Substitutions in a nanobody against an MmcQ/YjbR family protein

The surface this nanobody covers on its target, an MmcQ/YjbR family DNA-binding protein from Alphaproteobacteria, combines aromatic loop residues, a patch of methionine, leucine and tryptophan, and several charged side chains. All structures and outcomes here come from computation, not from measurement.

Target sequence: MPKLSVKQAEQRLIKFALTYPEAVLDHPWGHDAAKVKGKMFATFGGEANPKGEFSLTVKLPISAEMALTLPWVEQTDYGLGKAGWVTARLKSGDDFDLETMKGWIDQSYRAVAPKTLVKSLDPGTVR

Starting nanobody: EVQLVESGGGLVQPGGSLRLSCTTSTSDSRILKMGWYRQAPGKQRELVASIDIYDRIYYADSMKGRFTISRDNARNTVFLEMNNLTTEDTAVYYCNAFVLTSEGDLYDYWGQGTQVTVSS

Predicted complex (target, then binder):
């Protein structure tokens, strides 16, 4: 499988997050945060991380238990694990599955965003 | 909604000191972390210091030893004491609050910023 640098992986995941309805990127110092209506749905550690490391924080109401079986996934700080938040931390050279992380971003967006925006992702809801 | 009001900026000579204050509109325990950021002209905003609800403190490497972050007893005001200032510290300084909503969602709130200018 092709190896992406941690920075390349982070950039691809940020770009993916920004394809979602009304998603915007905020650049607080040391963090990159994808937001919808002011709420974070995917947070990347940016400069707050040690050099050569990547982190992704997402809300996983469905997949958190399974995600936490991975050695590079932990409950998010401040007790946020009770609300379904997890943090993935990857080091330079680690192997990871970009499509799995995109699925996590999708789940997080659907958990955080207003229901009307979430419905826009599921065309053909008329009946 | 959390509002943040910064104060204490101004003009100071190299080697001088300033104390920044940031007061929140609420004492809600859902403020998980507060911090100071700065942005110099033409540069990206950078984290200076933060303090969280467990009193864990972070300083950016370039600020260690010169800057001190602290919080008042009521936990609604955060201070940044800046000593031995140089022209490299000239920037707009922003207060930030990292907040958990009752629905378990995360928000970031920013102050309007206060200018610090170090010039002889």

Numbering runs sequentially along each chain, with no antibody scheme. At the start, the binder's CDR1 and CDR2 meet target Y78, its framework touches target W29, and CDR3 runs past target K39, M40, K59, L80 and W85. Substitutions are always in the binder, and each mutant is compared with the parent, the best design so far.

The first mutant is D105->Y, in CDR3, where the aspartate forms salt bridges with target K39 and K59. The change is predicted to hurt. Tyrosine lies against target K39 and V112, but that packing probably cannot repay the lost charge pairing.

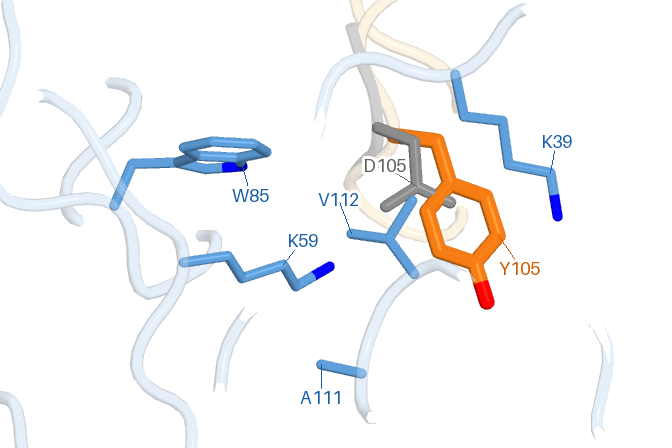
D105->Y near target K39, K59 and V112, with the old side chain gray, the new one orange and target residues blue. These views use one predicted model apiece and draw its polar contacts as dashes; the discussion ignores those that don't recur across predictions.

D52->M/G104->W alters two loops. In CDR2, D52 hydrogen-bonds to target Y78 and packs against it, while in CDR3, G104 makes a backbone hydrogen bond to target W85. This variant is predicted to lower affinity greatly, and the model cannot place it reliably. The lost polar group or the added bulk could be responsible.

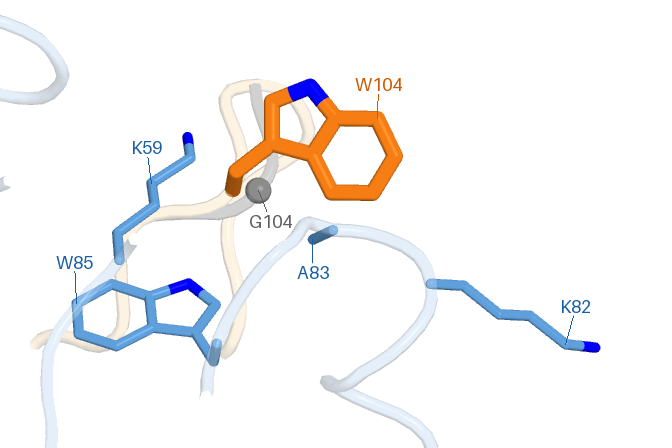
G104->W near target K59, A83 and W85, with the mutant laid onto the parent's pose.

In Y54->W/L106->M, the CDR2 tyrosine rests on target Y78. The CDR3 leucine sits against target M40, L80 and W85, and its backbone hydrogen-bonds to that of M40. The predicted interface is far worse than the parent's. No dependable pose emerges, so although both substitutions are chemically mild, neither can be cleared or blamed.

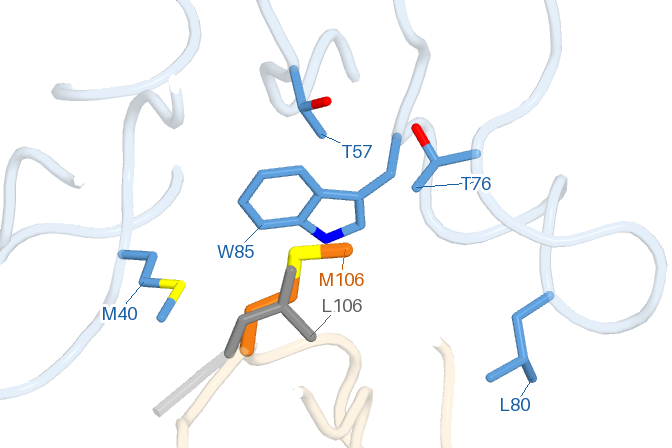
L106->M among target M40, L80 and W85.

L32->M replaces a CDR1 leucine that touches both Y78 and L80 of the target. The substitution appears to weaken predicted binding. Methionine keeps only the Y78 contact, suggesting that a branched side chain spans the two residues better than a flexible, linear one.

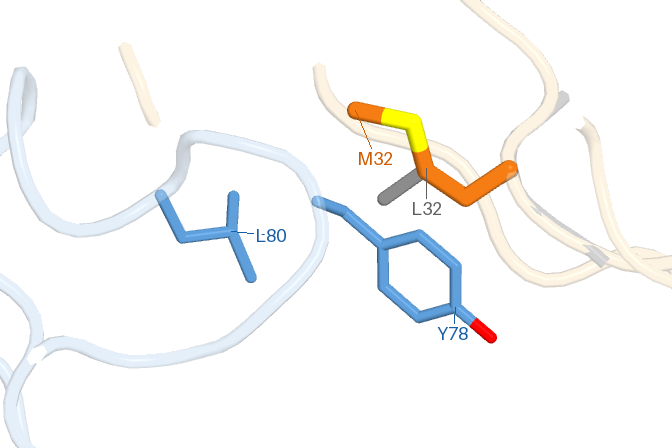
L32->M beside target Y78 and L80.

F98->T/Y107->D replaces two CDR3 rings, F98 lying against target M40 and Y78, and Y107 against target G38 and K39. The model classes this mutant as affinity-lowering. The nanobody adopts a different pose, in which neither new residue holds a steady contact. Losing so much aromatic surface plausibly unsettles the loop.

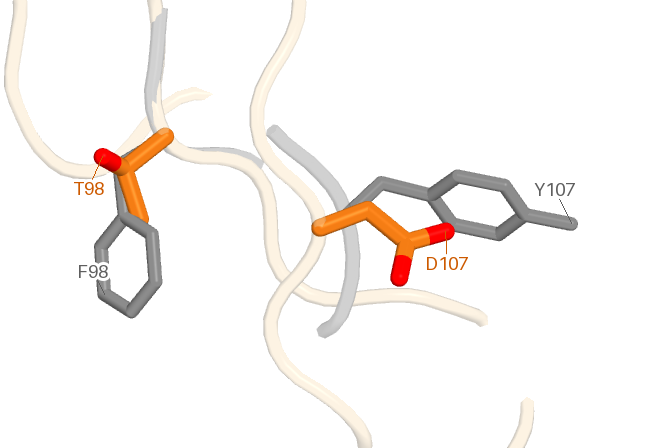
F98->T/Y107->D with the parent laid onto the new pose and no target residue close enough to draw.

L100->F/D105->N changes the CDR3 leucine that touches target L80 and the aspartate that pairs with target K39 and K59. The computed interface is about as good as the parent's, and the parent stays. F100 reaches target A83 as well as L80, while N105 packs on K39 and hydrogen-bonds to K59. A polar link to K59 may partly stand in for the salt bridges, or the added packing may offset their loss.

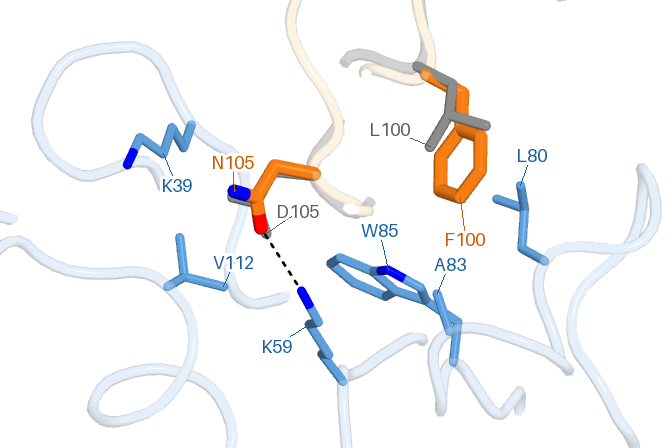
L100->F/D105->N near target K39, K59, L80 and A83.

D52->E/D105->S lengthens the acid bonded to target Y78 and removes the one between target K39 and K59. In the prediction, the pair does harm. The pose shifts, bringing E52 into a salt bridge with target R89 but also near the like charge of target E74, while S105 only grazes K39. Binder L32, L47 and R56 lose their respective target partners Y78, W29 and D77, so the damage seems to spread across the interface.

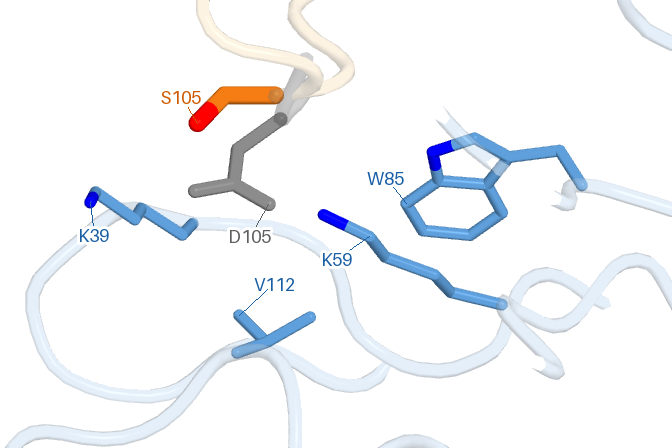
D105->S near target K39, K59, W85 and V112.

L100->V shortens the CDR3 side chain resting on target L80. The variant is predicted to enhance affinity and becomes the parent. Valine still touches L80, so the contacts do not explain the gain. Its branching close to the backbone may help shape the loop.

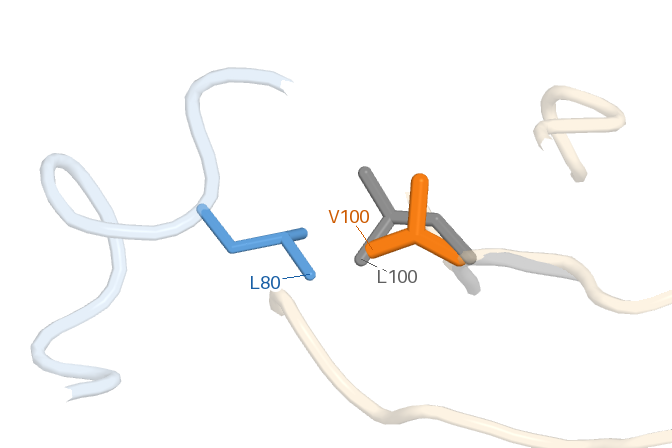
L100->V beside target L80.

R30->K/L32->G falls in CDR1, where R30 only brushes target Y78 and L32 packs against target Y78 and L80. Its modelled interface is much poorer than the parent's. K30 has no lasting contact, and G32 hardly reaches Y78. Removal of the leucine side chain is the likelier cause, in keeping with L32->M, though it is not tested alone.

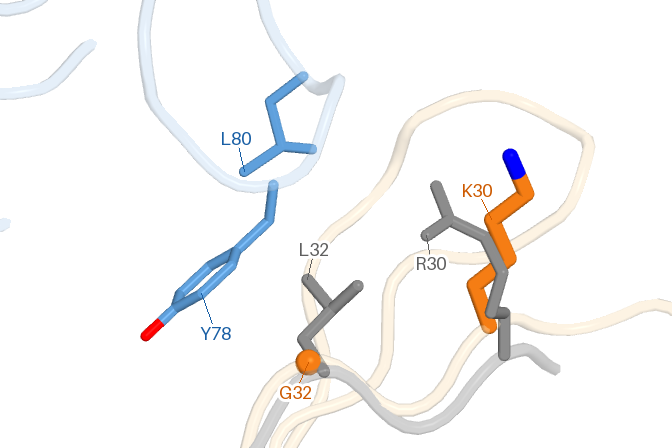
R30->K/L32->G near target Y78 and L80.

G104->E/D108->Y changes the CDR3 glycine bonded to target W85 and an aspartate with mixed surroundings. In this parent, D108 is close to the target's acidic D26, but it also packs on P28 and M40 and forms a salt bridge with K35. The change is expected to hurt binding. E104 keeps the backbone bond and adds contact with target A83, while Y108 retains only M40. Binder L32 also loses target L80, and binder E103 its backbone bond to target K59. The K35 salt bridge may be worth more than relief from D26, though E104 could share the blame.

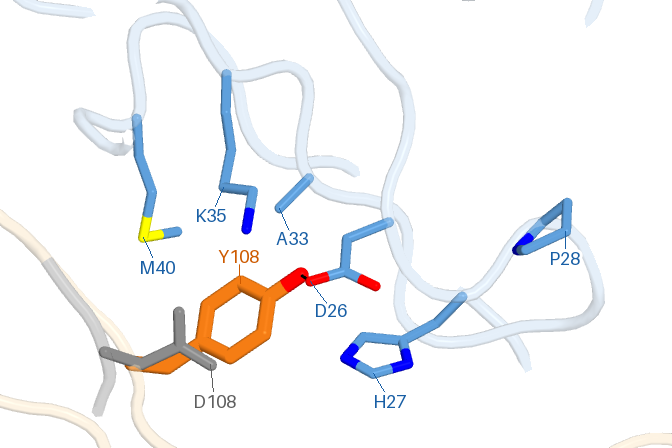
D108->Y near target D26, P28, K35 and M40.

F98->W enlarges the CDR3 ring that, in this parent, touches target W29, M40 and Y78. The prediction marks it as affinity-lowering. Tryptophan keeps M40 and Y78 but loses W29, and binder L32 comes off target L80. The larger ring probably fits this space less well and disturbs its neighbors.

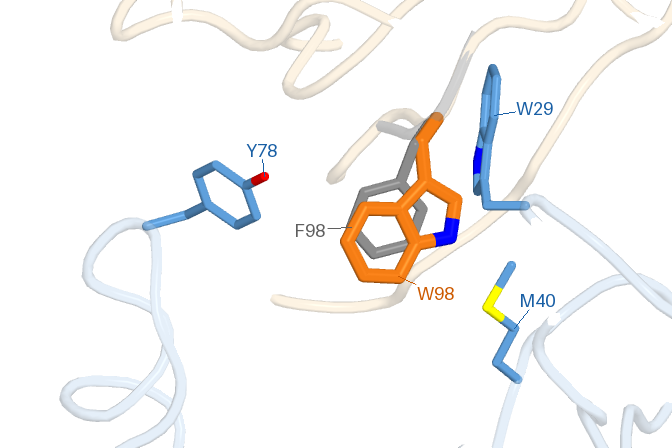
F98->W among target W29, M40 and Y78.

L32->F/L106->S replaces the leucine on target Y78 and L80 along with the leucine on target M40, L80 and W85. The predicted interface falls far below the parent's, and no convincing pose is found. A polar serine would suit that hydrophobic patch poorly, and phenylalanine may crowd position 32, but their effects cannot be separated.

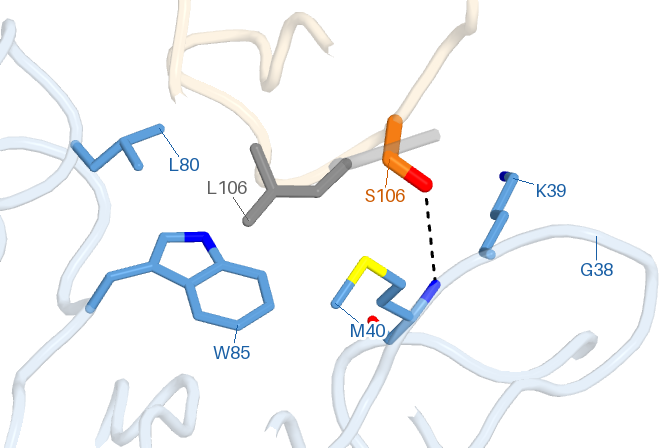
L106->S near target M40, L80 and W85.

G35->Y/Y107->Q adds a ring in CDR1, where glycine scarcely meets target W29, and removes the CDR3 ring lying on target G38 and K39. The pair is predicted to help and is carried forward. Binder Y35 now packs on W29, and Q107 keeps contact with K39. Binder K33 and L47 give up W29, and binder Y37 its packing on target P28. One well-placed aromatic partner may serve the tryptophan better than those contacts did, although this mutant alone cannot assign the credit.

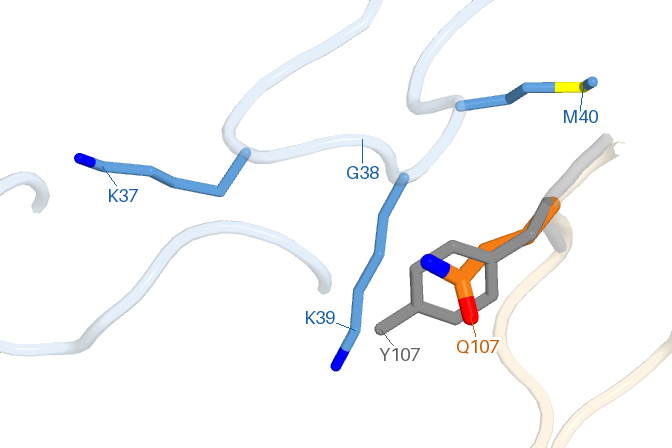
Y107->Q beside target G38 and K39.

R30->H/L106->A changes the CDR1 arginine at the edge of target Y78 and trims the leucine on target M40, L80 and W85. This mutant is computed to have lower affinity. H30 makes no stable contact, and A106 keeps its backbone bond and packing with M40 but no longer reaches L80 or W85. Binder F98 picks up L80, and binder Y37 bonds to the backbone of target P28, yet these gains apparently cannot make up for an underfilled patch.

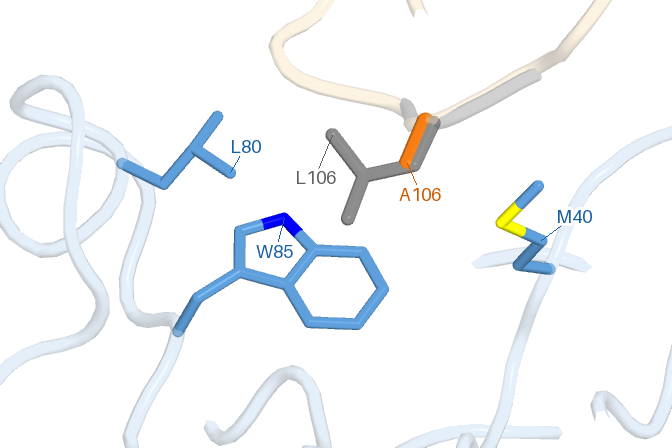
L106->A among target M40, L80 and W85.

T101->D/G104->R puts two charges into CDR3. T101 has no regular target contact, and G104 has its backbone bond to target W85. The predicted interface improves on the parent's, and this mutant takes its place. D101 forms a salt bridge with target K39, as does binder E103, while R104 keeps the W85 bond and packs on target A83. E104 made those same contacts in a mutant that fared worse, so charge pairing at K39 is an appealing explanation, but neither substitution is isolated.

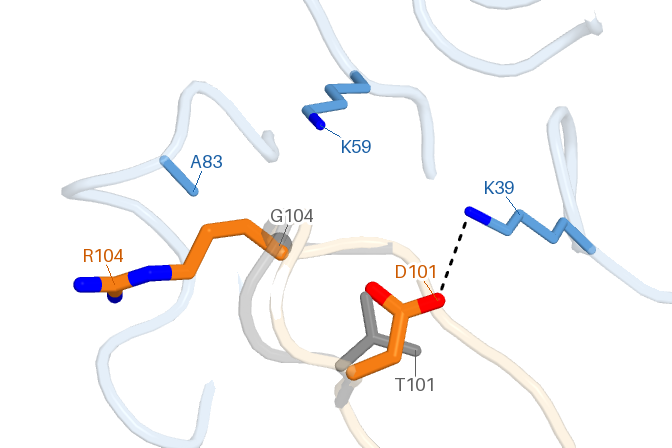
T101->D/G104->R near target K39, K59 and A83.

Y35->G/F98->G removes two binder rings that touch target W29, with F98 also lying against target M40 and Y78. The change is predicted to hurt badly. G35 has no steady contact, G98 barely reaches W29, and binder L32 loses target L80. Binder K33 and L47 return to W29, but probably cannot replace so much aromatic packing.

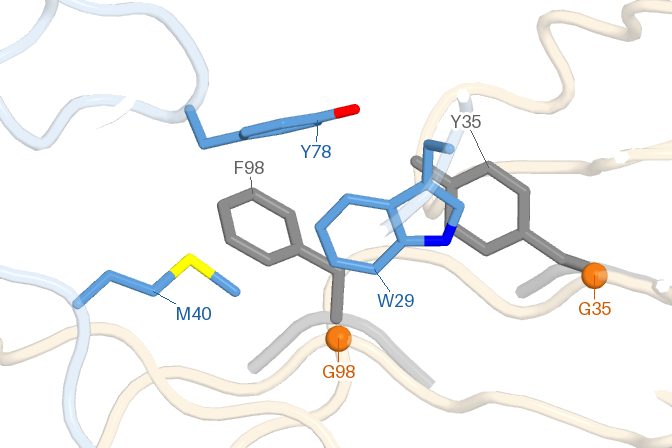
Y35->G/F98->G near target W29, M40 and Y78.

Y35->G alone takes the CDR1 ring off target W29 and leaves F98 in place. The model rates it as affinity-lowering. The glycine loses the contact, and binder K33 and L47 again meet W29. This isolates a predicted benefit of Y35, and the smaller loss than with Y35->G/F98->G suggests that F98 makes its own contribution.

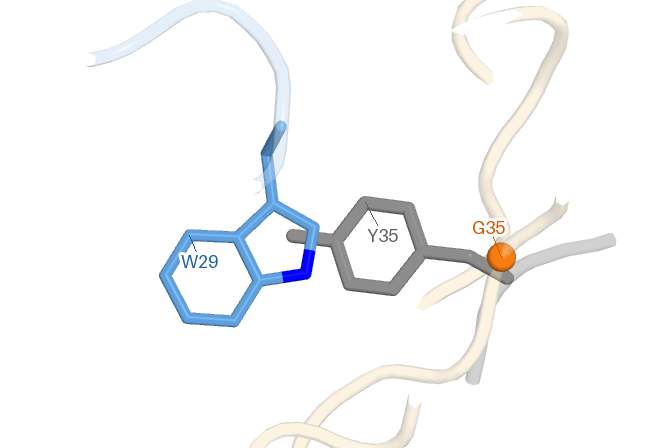
Y35->G beside target W29.

D52->E adds one methylene to the CDR2 aspartate that hydrogen-bonds to target Y78. The computed interface is far worse than the parent's. As with D52->E/D105->S, the pose shifts and E52 pairs with target R89 near target E74. Binder Y35 and Y37 now meet target H31, binder Y35 and F98 lose target W29, and binder R56 loses target D77. Charge is unchanged, so side-chain length appears to matter for holding the pose.

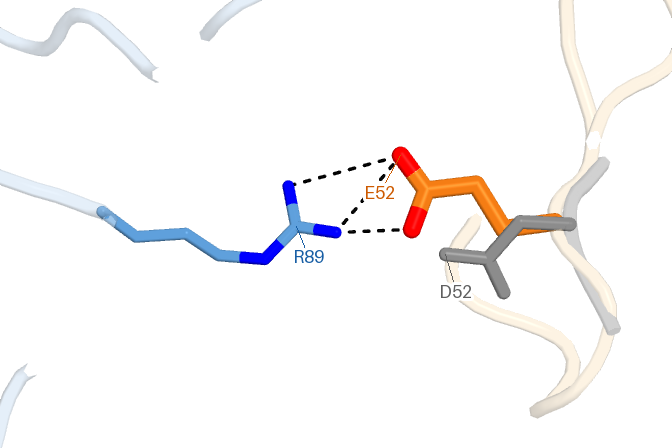
D52->E near target R89, with the parent laid onto the new pose.

The best design overall carries G35->Y/L100->V/T101->D/G104->R/Y107->Q. It is predicted to bind far better than the starting nanobody, and its interface is modelled with confidence.

Final nanobody: EVQLVESGGGLVQPGGSLRLSCTTSTSDSRILKMYWYRQAPGKQRELVASIDIYDRIYYADSMKGRFTISRDNARNTVFLEMNNLTTEDTAVYYCNAFVVDSERDLQDYWGQGTQVTVSS

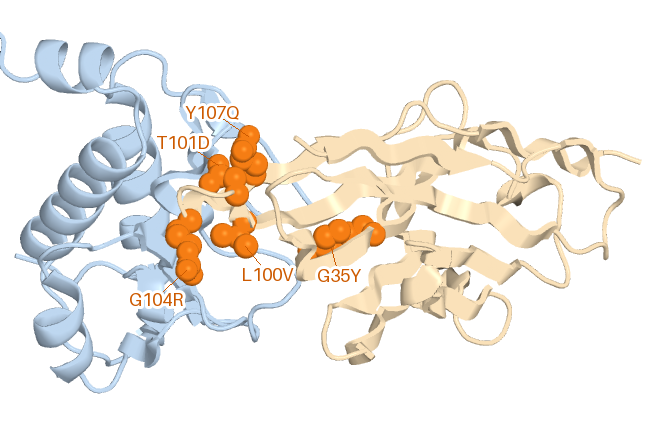
The final complex, with the target pale blue, the binder pale orange and the side chains that differ from the start as orange spheres.

Against this target, the predictions favor close-fitting hydrophobic contacts bordered by polar ones. Target W29 is well served by tyrosine at binder position 35 and phenylalanine at 98, which also reaches target M40 and Y78. Around target Y78, they favor leucine at 32 and the short aspartate at 52, with binder R56 paired to target D77. Valine at 100 suits target L80. Leucine at 106 fills the target's M40, L80 and W85 patch, although every replacement there came with a second substitution.

The target's lysines appear to want acidic or hydrogen-bonding partners. In the best design, binder D101, E103 and D105 surround K39, D105 also reaches K59, and D108 pairs with K35. Arginine at 104 and glutamine at 107 are accommodated, with no separate evidence of benefit.

The predictions argue against lengthening D52, enlarging or removing the ring at 98, stripping the ring from 35, replacing either leucine at 32 or 106, and trading D105 for an aromatic. Even a conservative substitution can cost several contacts elsewhere if it moves the pose.